Target: thioesterase domain-containing protein, from Syntrophomonadaceae: MDVKLYYEKSFGELPNCFQTMNAEFLKYVPDESISVVLPVLEEHLNPGGAMQGGFITAAFDNVFGPLAQLTLQSFGVATIMLSTNYHRPIFSGDNIKITAEVKMKGRTMIHMIAEAYNNEGKLIATANTTYVKTN
Starting binder, a nanobody, numbered sequentially along the chain: QVQLQESGGGLVQPGGSLRLSCAASGRLSDPTLASWFRQAPGKEREFVATAIISSGRTFYADSVQGRFTVSRDNAKNTVYLQMNSLKPEDTAVYYCAINDGDRLGTRYDYWGQGTQVTVSS

Here is the predicted structure of the unmutated complex.
């Protein structure tokens, strides 16, 4: 499945939050995983020149959201919790590859984990989350 | 087993051009990113460029932006790095890397063995 095309057919465009981070889908494996790449944007840097942790967490949510929607076959999903550990700073000029995987799927909820890597292949952050169907 | 092999390196004068190739010696299952790195003596390996295989969108390090271009030939399953306006500071061993499968635990699934580029008068 071409995830970009799926969203464009469903809504006429990619999600706003996905577009504002200049993210791009790489691969989707049904019921298993999704991966995304995005650049580090100047407007997301903290005063020390590293990407602010809150924006890294938002990037994870931009990856988890599509995985939840596709796996639960519903656009009506909501994040119940999202926990992020930051392991390494990341800076302008870098890009981030995020892979998220399904770990537990019920009828109305889904638990997922993800990892983020920089250009050099070093782990910069990890996350876990629970989403629920809202319909 | 997939192995990557770079070619096209060599000695070139400042201002010159080279085109590097990266060929896979096996079947890739679902490649998503093709990237180039370089390592000068005594320095850490550094990112040069990447291309998203499905869309052709590219990312470049600031030091090569406007001078280097990543491309691919789908028919030959080969990735290229066109290097123009070469400078002595571009001297390095150049490596290609490919993401295939995009699983947890790694960013780059396969690495090439490297090809030497030397820019000297």
Every structure and every verdict on binding here is computed, inferred from modelled complexes; nothing has been measured.

## Trial 1: CDR3, positions 102 and 104

Does p.Asp102Trp + p.Leu104Arg cost the starting design anything in predicted binding to the target?

Result: Yes, a large loss of binding is predicted. In the starting design, binder Asp102 hydrogen-bonds to target Ser35 and makes a backbone hydrogen bond to Thr99, while Leu104 packs on target Thr99, Glu101, Ile113, Ala114 and Glu115. The variant has no reliable predicted placement, so its new contacts cannot be read. Putting a charged arginine where a greasy leucine sat probably hurts. The starting design remains the working design.

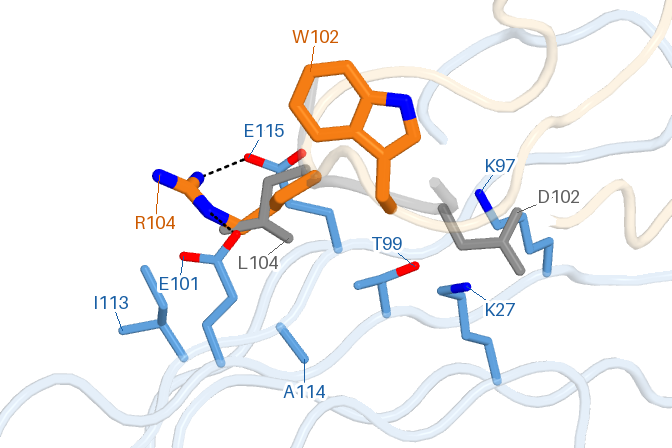
Close-up of p.Asp102Trp and p.Leu104Arg, with the old side chains gray, the new ones orange and target residues, including Lys27, Thr99, Glu101 and Glu115, blue. In every panel, a dashed line is a polar contact in that particular model; the text goes by what most predictions agree on, which may be fewer bonds.

## Trial 2: CDR1 and CDR3, positions 31, 99 and 106

Does the p.Pro31Ala + p.Asn99Ala + p.Thr106Phe variant retain less predicted affinity for the target than the working design?

Result: Yes, it is predicted to retain far less. Position 31 has no steady target contact before or after. Asn99's light touch on target Lys97 disappears, and Thr106's backbone hydrogen bond to Lys97 gives way to packing by Phe106 on the same lysine. Elsewhere, binder Asp102 loses its hydrogen bond to target Ser35. The contacts do not show which substitution matters most. The working design is unchanged.

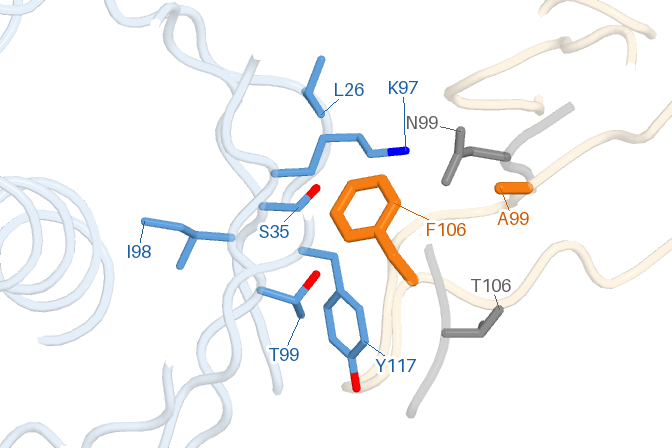
Close-up of p.Asn99Ala and p.Thr106Phe, with target residues including Ser35, Lys97, Thr99 and Tyr117.

## Trial 3: CDR1 and CDR3, positions 31, 103 and 106

I would be grateful to learn whether the p.Pro31Ala + p.Arg103Lys + p.Thr106Pro variant is expected to keep, gain or lose binding to the target.

Result: Likely to gain binding, by a clear margin. Position 31 still touches nothing steadily, and residue 103 makes only light contacts as arginine or lysine. Pro106 gives up the backbone hydrogen bond to target Lys97 and just grazes Tyr117. Meanwhile the unchanged binder Asn99 now packs on Lys97 and hydrogen-bonds to it, which may offset that loss. All three substitutions are carried forward, and none can be credited alone.

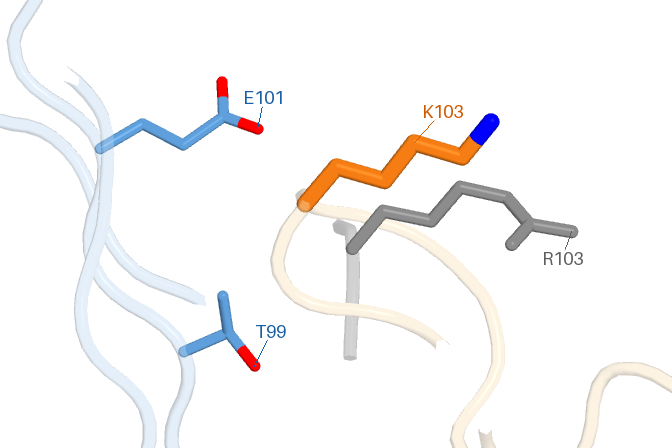
Close-up of p.Arg103Lys, with target residues Thr99 and Glu101.

## Trial 4: CDR2 and CDR3, positions 55, 57 and 106

Does p.Ser55His + p.Arg57His + p.Pro106Leu cost us anything in predicted binding to the target?

Result: Yes, binding is predicted to fall heavily. Before the change, binder Ser55 hydrogen-bonds to target Glu24, and Arg57 forms a salt bridge with Glu24 and hydrogen bonds to Asn22, including its backbone. Pro106 lightly touches Tyr117. The model gives the variant no trustworthy pose. Histidine is smaller than arginine and less reliably charged, so it may be a poor partner for Glu24. The working design stays.

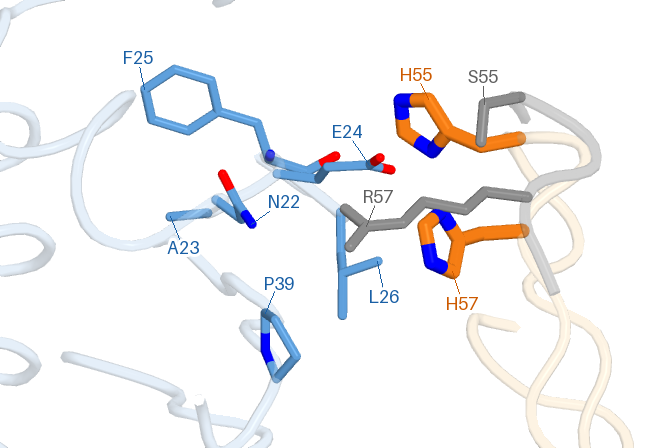
Close-up of p.Ser55His and p.Arg57His, with target residues including Asn22, Glu24, Leu26 and Pro39.

## Trial 5: CDR2 and CDR3, positions 57, 104 and 106

Does the p.Arg57Asn + p.Leu104Tyr + p.Pro106Leu variant retain less predicted affinity for the target than the working design?

Result: Yes, far less is the prediction. Arg57 again starts with its salt bridge to target Glu24, and Leu104 with its packing on the patch from Thr99 to Glu115 plus a backbone hydrogen bond to Glu101. The variant's placement is too uncertain to read. Asparagine carries no charge, so the salt bridge cannot survive, though the three changes cannot be separated. The working design stands.

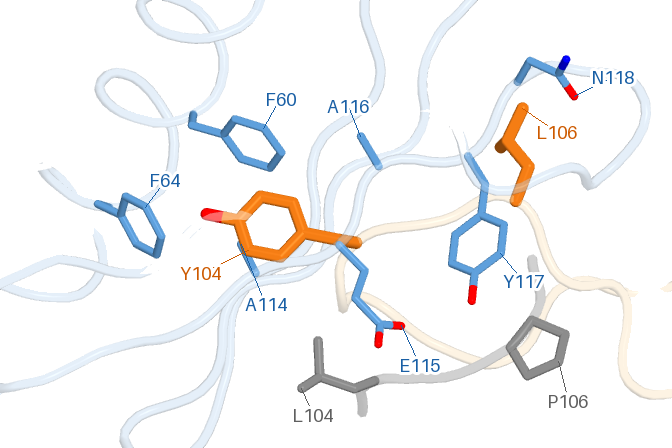
Close-up of p.Leu104Tyr and p.Pro106Leu, the variant laid onto the earlier design's pose, with target residues including Phe60, Glu115, Tyr117 and Asn118.

## Trial 6: CDR2, position 52

I would be grateful to learn whether the p.Ile52Val variant is expected to keep, gain or lose binding to the target.

Result: Likely to gain binding, again clearly. Ile52 packs on target Glu24, Leu26 and Val37; the slightly smaller Val52 keeps the first two and gives up Val37. Binder Phe47 also stops packing on target Glu120. Contacts are lost rather than added, so they do not explain the gain. As a lone substitution, it earns the credit itself, and it joins the working design.

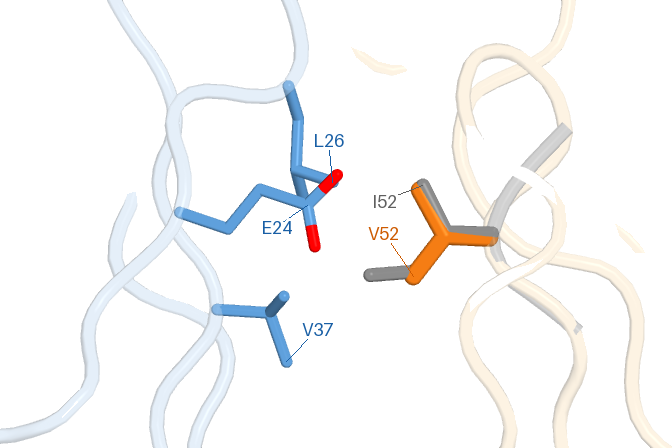
Close-up of p.Ile52Val, with target residues Glu24, Leu26 and Val37.

## Trial 7: CDR2, position 57

Does p.Arg57Leu cost us anything in predicted binding to the target?

Result: Yes, a plain loss of binding is predicted. Arg57's salt bridge to target Glu24 and its hydrogen bond to the backbone of Asn22 both vanish, leaving Leu57 with a faint touch on Glu24. Leucine has neither charge nor polar groups in its side chain, which probably explains the drop. Here position 57 is tested alone, so the loss belongs to it. Arg57 is kept.

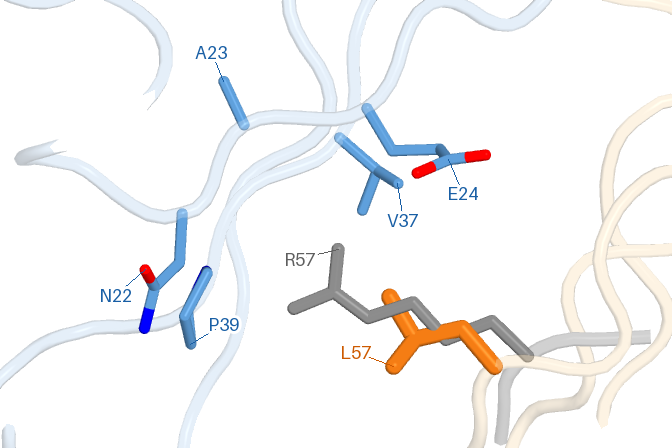
Close-up of p.Arg57Leu, with target residues including Asn22, Glu24, Val37 and Pro39.

## Trial 8: CDR2 and CDR3, positions 55, 101 and 102

Does the p.Ser55Tyr + p.Gly101Gln + p.Asp102Thr variant retain less predicted affinity for the target than the working design?

Result: Yes, it is predicted to retain much less. Binder Ser55 starts with a hydrogen bond to target Glu24, Gly101 with light touches on Lys27, Ser35 and Lys97, and Asp102 with packing on Lys27 and a backbone hydrogen bond to Ser33. No dependable pose emerges for the variant. Threonine lacks the negative charge that aspartate sets beside Lys27, which may contribute. Nothing is carried forward.

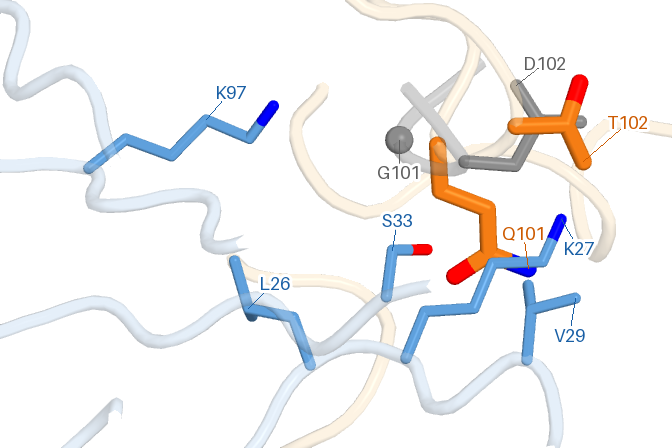
Close-up of p.Gly101Gln and p.Asp102Thr, the variant laid onto the earlier design's pose, with target residues including Lys27, Ser33 and Lys97.

## Trial 9: CDR2 and CDR3, positions 59, 102 and 108

I would be grateful to learn whether the p.Phe59Leu + p.Asp102Tyr + p.Tyr108Val variant is expected to keep, gain or lose binding to the target.

Result: Likely to lose binding, and heavily. Phe59 packs on target Val37, Pro39 and Asn95; Asp102 sits against Lys27; Tyr108 packs on Gly121 and hydrogen-bonds to the backbone of Asn119. The variant's pose is not reliable enough to say what replaces these. Valine's side chain cannot hydrogen-bond as tyrosine's does, a likely part of the loss. The working design holds its place.

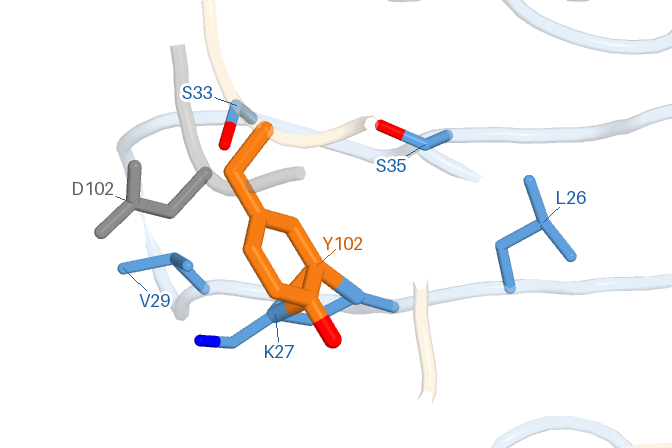
Close-up of p.Asp102Tyr, with target residues including Lys27, Ser33 and Ser35.

## Trial 10: CDR3, position 105

Does p.Gly105Leu cost us anything in predicted binding to the target?

Result: Yes, a great deal of binding is predicted to go. Gly105 makes backbone hydrogen bonds to target Glu115 and Tyr117; Leu105 makes neither and only brushes Glu115. Binder Asp30 and Asp100 also lose their backbone hydrogen bonds to target Lys27. The bulk of leucine probably prevents the close approach that glycine allows. This is a single substitution, so the loss is its own, and Gly105 stays.

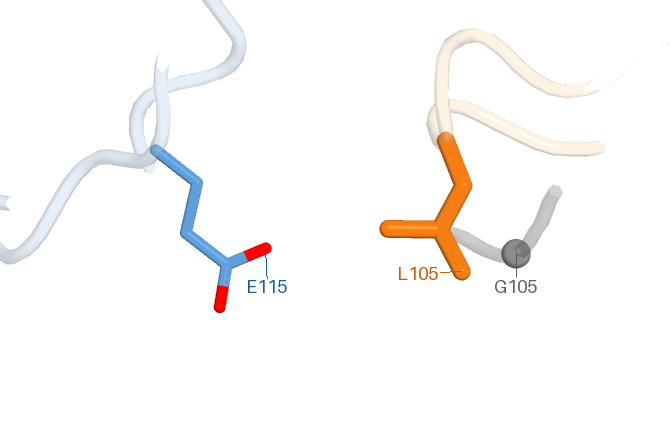
Close-up of p.Gly105Leu, the old binder laid onto the new pose, with target residue Glu115.

## Trial 11: CDR3, positions 99, 104 and 107

Does the p.Asn99Ser + p.Leu104Ala + p.Arg107Lys variant retain less predicted affinity for the target than the working design?

Result: Yes, it is predicted to retain less, a plain drop. Ser99 gains a hydrogen bond to target Lys97, and Lys107 keeps Arg107's hydrogen bonds to Asn95 and to the backbone of Asn118. Ala104 keeps its backbone hydrogen bond to Glu101 but no longer packs on Thr99, Ile113 or Ala114. Binder Tyr108 loses its listed contacts. Alanine's smaller size may cost useful packing. The working design is retained.

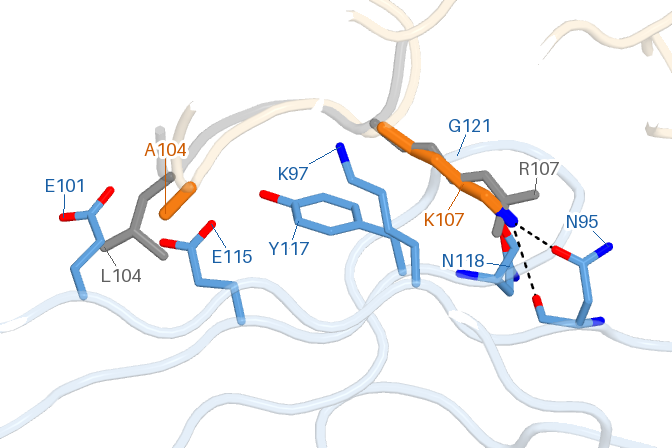
Close-up of p.Leu104Ala and p.Arg107Lys, with target residues including Asn95, Lys97, Glu101, Glu115 and Asn118.

## Trial 12: CDR1 and CDR3, positions 34 and 100

I would be grateful to learn whether the p.Ala34Gly + p.Asp100Leu variant is expected to keep, gain or lose binding to the target.

Result: Likely to gain binding, by a clear step. Residue 34 has no steady target contact either way, and residue 100 keeps its backbone hydrogen bond to target Lys27 despite the new side chain. Binder Phe47 regains packing on Glu120, while Phe59 loses Pro39 and Asp102 loses Lys27. These mixed changes do not explain the gain. Both substitutions enter the working design, their shares unknown.

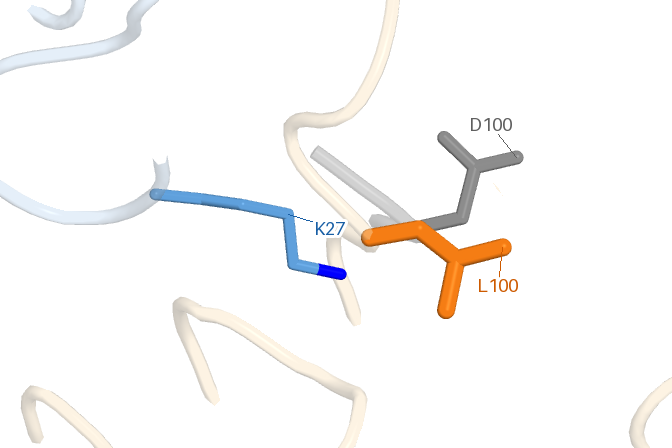
Close-up of p.Asp100Leu, with target residue Lys27.

## Trial 13: CDR1 and CDR3, positions 32, 104 and 108

Does p.Thr32Val + p.Leu104Tyr + p.Tyr108Met cost us anything in predicted binding to the target?

Result: Yes, a severe loss of binding is predicted. Val32 packs on target Leu26 and Lys27 just as Thr32 does. Tyr104, however, swaps Leu104's whole packing patch and its backbone hydrogen bond to Glu101 for a light touch on Tyr117, and Met108 drops Tyr108's contacts with Asn119 and Gly121. Losing both anchors probably outweighs the steady contact at 32. The working design is untouched.

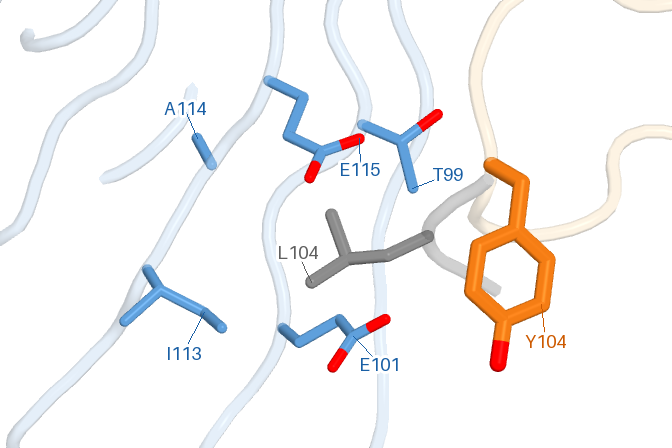
Close-up of p.Leu104Tyr, with target residues Thr99, Glu101, Ile113, Ala114 and Glu115.

## Trial 14: CDR2 and CDR3, positions 59, 101 and 108

Does the p.Phe59Met + p.Gly101Asp + p.Tyr108Phe variant retain less predicted affinity for the target than the working design?

Result: Yes, far less, by prediction. Met59 still packs on target Val37 and Asn95. Asp101 gains a salt bridge with Lys97 but gives up Gly101's backbone hydrogen bond to Ser35. Phe108 keeps only Gly121, since without tyrosine's hydroxyl its side chain cannot hydrogen-bond to the backbone of Asn119. The new charge pair evidently does not make up for the combined losses. No change is adopted.

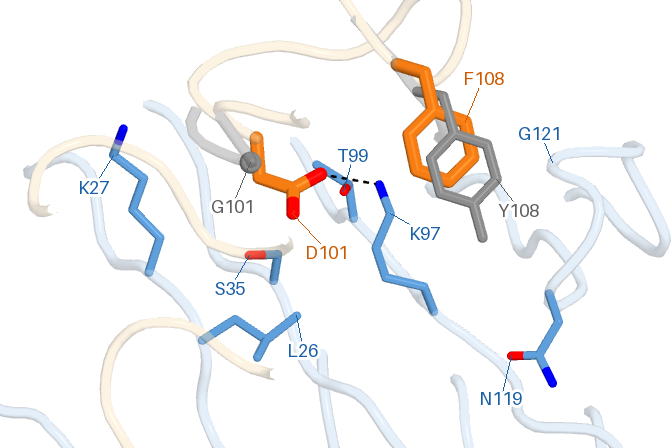
Close-up of p.Gly101Asp and p.Tyr108Phe, with target residues including Lys27, Ser35, Lys97, Asn119 and Gly121.

## Trial 15: CDR1 and CDR3, positions 32, 104 and 105

I would be grateful to learn whether the p.Thr32Ile + p.Leu104His + p.Gly105His variant is expected to keep, gain or lose binding to the target.

Result: Likely to lose binding, on a large scale. At the outset Thr32 packs on target Leu26 and Lys27, Leu104 covers its patch, and Gly105 makes backbone hydrogen bonds to Glu115 and Tyr117. The variant cannot be placed with confidence. Histidine is far bulkier than glycine, and crowding at 105 is a plausible cause. The working design carries on as before.

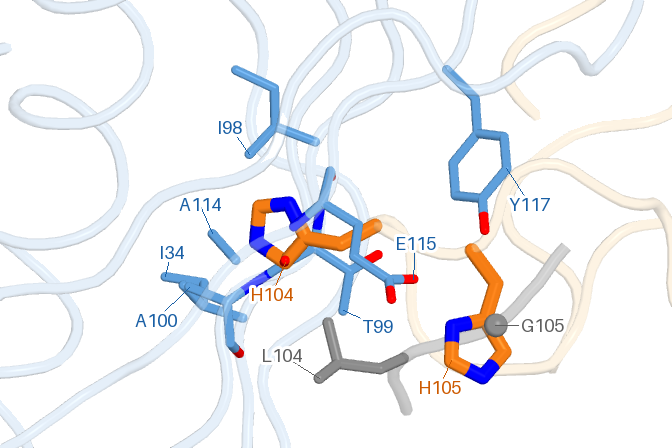
Close-up of p.Leu104His and p.Gly105His, the variant laid onto the earlier design's pose, with target residues including Thr99, Ala114, Glu115 and Tyr117.

## Trial 16: CDR1 and CDR3, positions 30 and 104

Does p.Asp30Gly + p.Leu104Tyr cost us anything in predicted binding to the target?

Result: Yes, a large cost to binding is predicted. Yet Gly30 keeps the backbone hydrogen bond to target Lys27, and Tyr104 packs on the same five residues as Leu104, trading the backbone hydrogen bond to Glu101 for a hydrogen bond to Glu115. Elsewhere, binder Arg107 loses its hydrogen bond to the backbone of Tyr117. These modest shifts do not account for so large a drop. Neither substitution is kept.

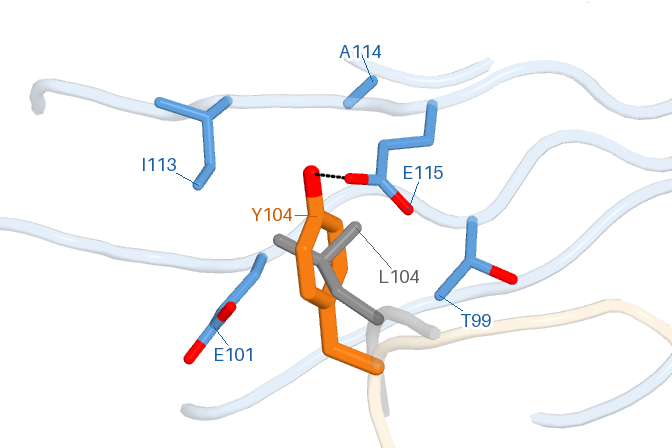
Close-up of p.Leu104Tyr, with target residues Thr99, Glu101, Ile113, Ala114 and Glu115.

## Trial 17: CDR3, positions 103 and 104

Does the p.Lys103Ser + p.Leu104Pro variant retain less predicted affinity for the target than the working design?

Result: Yes, it is predicted to hold far less. Ser103 loses Lys103's light touches on target Ser33, Thr99 and Glu101. Pro104 packs only on Thr99 and Glu101, without Leu104's contacts to Ile113, Ala114 and Glu115 or its backbone hydrogen bond. Binder Asp102 gains a salt bridge with Lys27, but this seems too little to offset the lost packing. The working design remains.

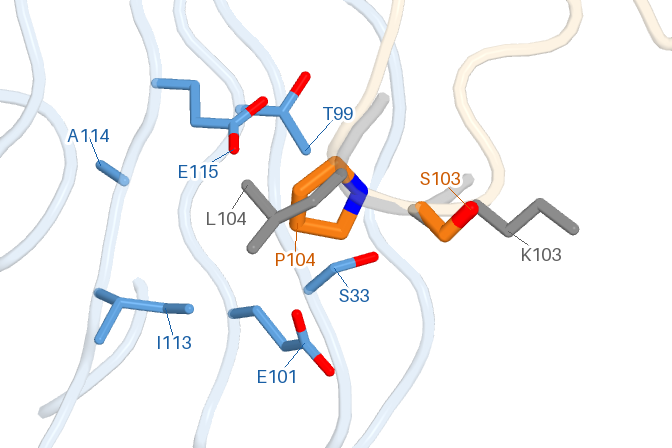
Close-up of p.Lys103Ser and p.Leu104Pro, with target residues including Ser33, Thr99, Glu101, Ile113 and Glu115.

## Trial 18: CDR1 and CDR3, positions 30 and 107

I would be grateful to learn whether the p.Asp30Ser + p.Arg107Asn variant is expected to keep, gain or lose binding to the target.

Result: Likely to lose binding, and by a wide margin. Ser30 keeps the backbone hydrogen bond to target Lys27. Asn107 gains a hydrogen bond to Lys97 and keeps one to the backbone of Asn118, but loses those to Asn95 and to the backbone of Tyr117. Asparagine is shorter than arginine and uncharged, so it probably cannot serve as many partners. The working design is not altered.

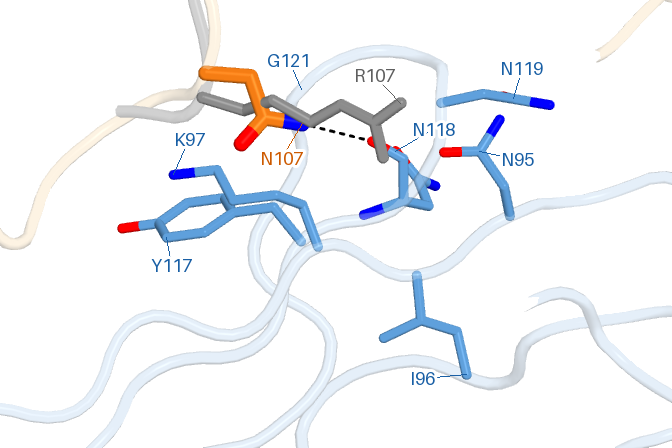
Close-up of p.Arg107Asn, with target residues including Asn95, Lys97, Tyr117, Asn118 and Gly121.

## The best design

The overall best is the working design from Trial 12: p.Pro31Ala + p.Ala34Gly + p.Ile52Val + p.Asp100Leu + p.Arg103Lys + p.Thr106Pro. It is predicted to bind far better than the start.

Final design: QVQLQESGGGLVQPGGSLRLSCAASGRLSDATLGSWFRQAPGKEREFVATAVISSGRTFYADSVQGRFTVSRDNAKNTVYLQMNSLKPEDTAVYYCAINLGDKLGPRYDYWGQGTQVTVSS

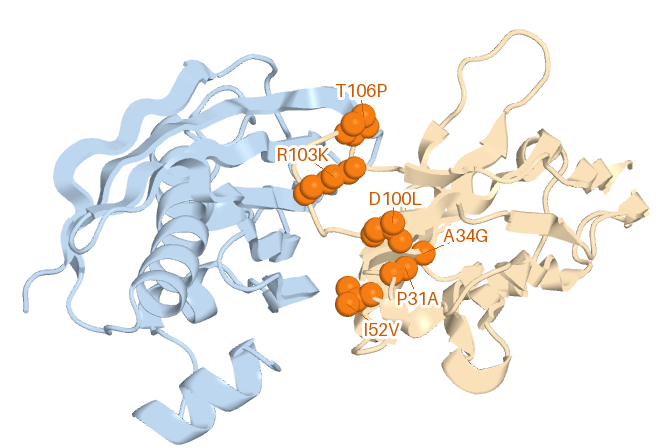
The whole final complex, with the target pale blue, the binder pale orange and the side chains that differ from the start shown as orange spheres.

## What does this target want from a binder?

The predictions favor a compact CDR3 anchor flanked by polar contacts. Position 104 wants a mid-sized greasy side chain: leucine covers target Thr99, Glu101, Ile113, Ala114 and Glu115, and arginine, tyrosine, alanine, histidine and proline all rank lower there, though always alongside other changes. Position 105 wants glycine; leucine alone is enough for a large predicted loss.

Position 57 wants arginine to pair with target Glu24, as the lone leucine variant shows. Position 107 also favors arginine, which serves Asn95, Tyr117 and Asn118; lysine keeps much of this and asparagine less, but neither was tried alone. Tyrosine at 108 looks valuable for Asn119 and Gly121, with the same caution.

Some positions are more forgiving. Valine suits 52, and the backbone contact at 100 survives a change from aspartate to leucine. Proline at 106 and lysine at 103 belong to a favorable set, but their separate effects are unknown.

What to avoid, then, is bulk at 105, loss of charge at 57 and, more tentatively, replacing Leu104 or Tyr108. A new contact is no guarantee either: the added salt bridge at 101 came in a variant predicted to bind far worse.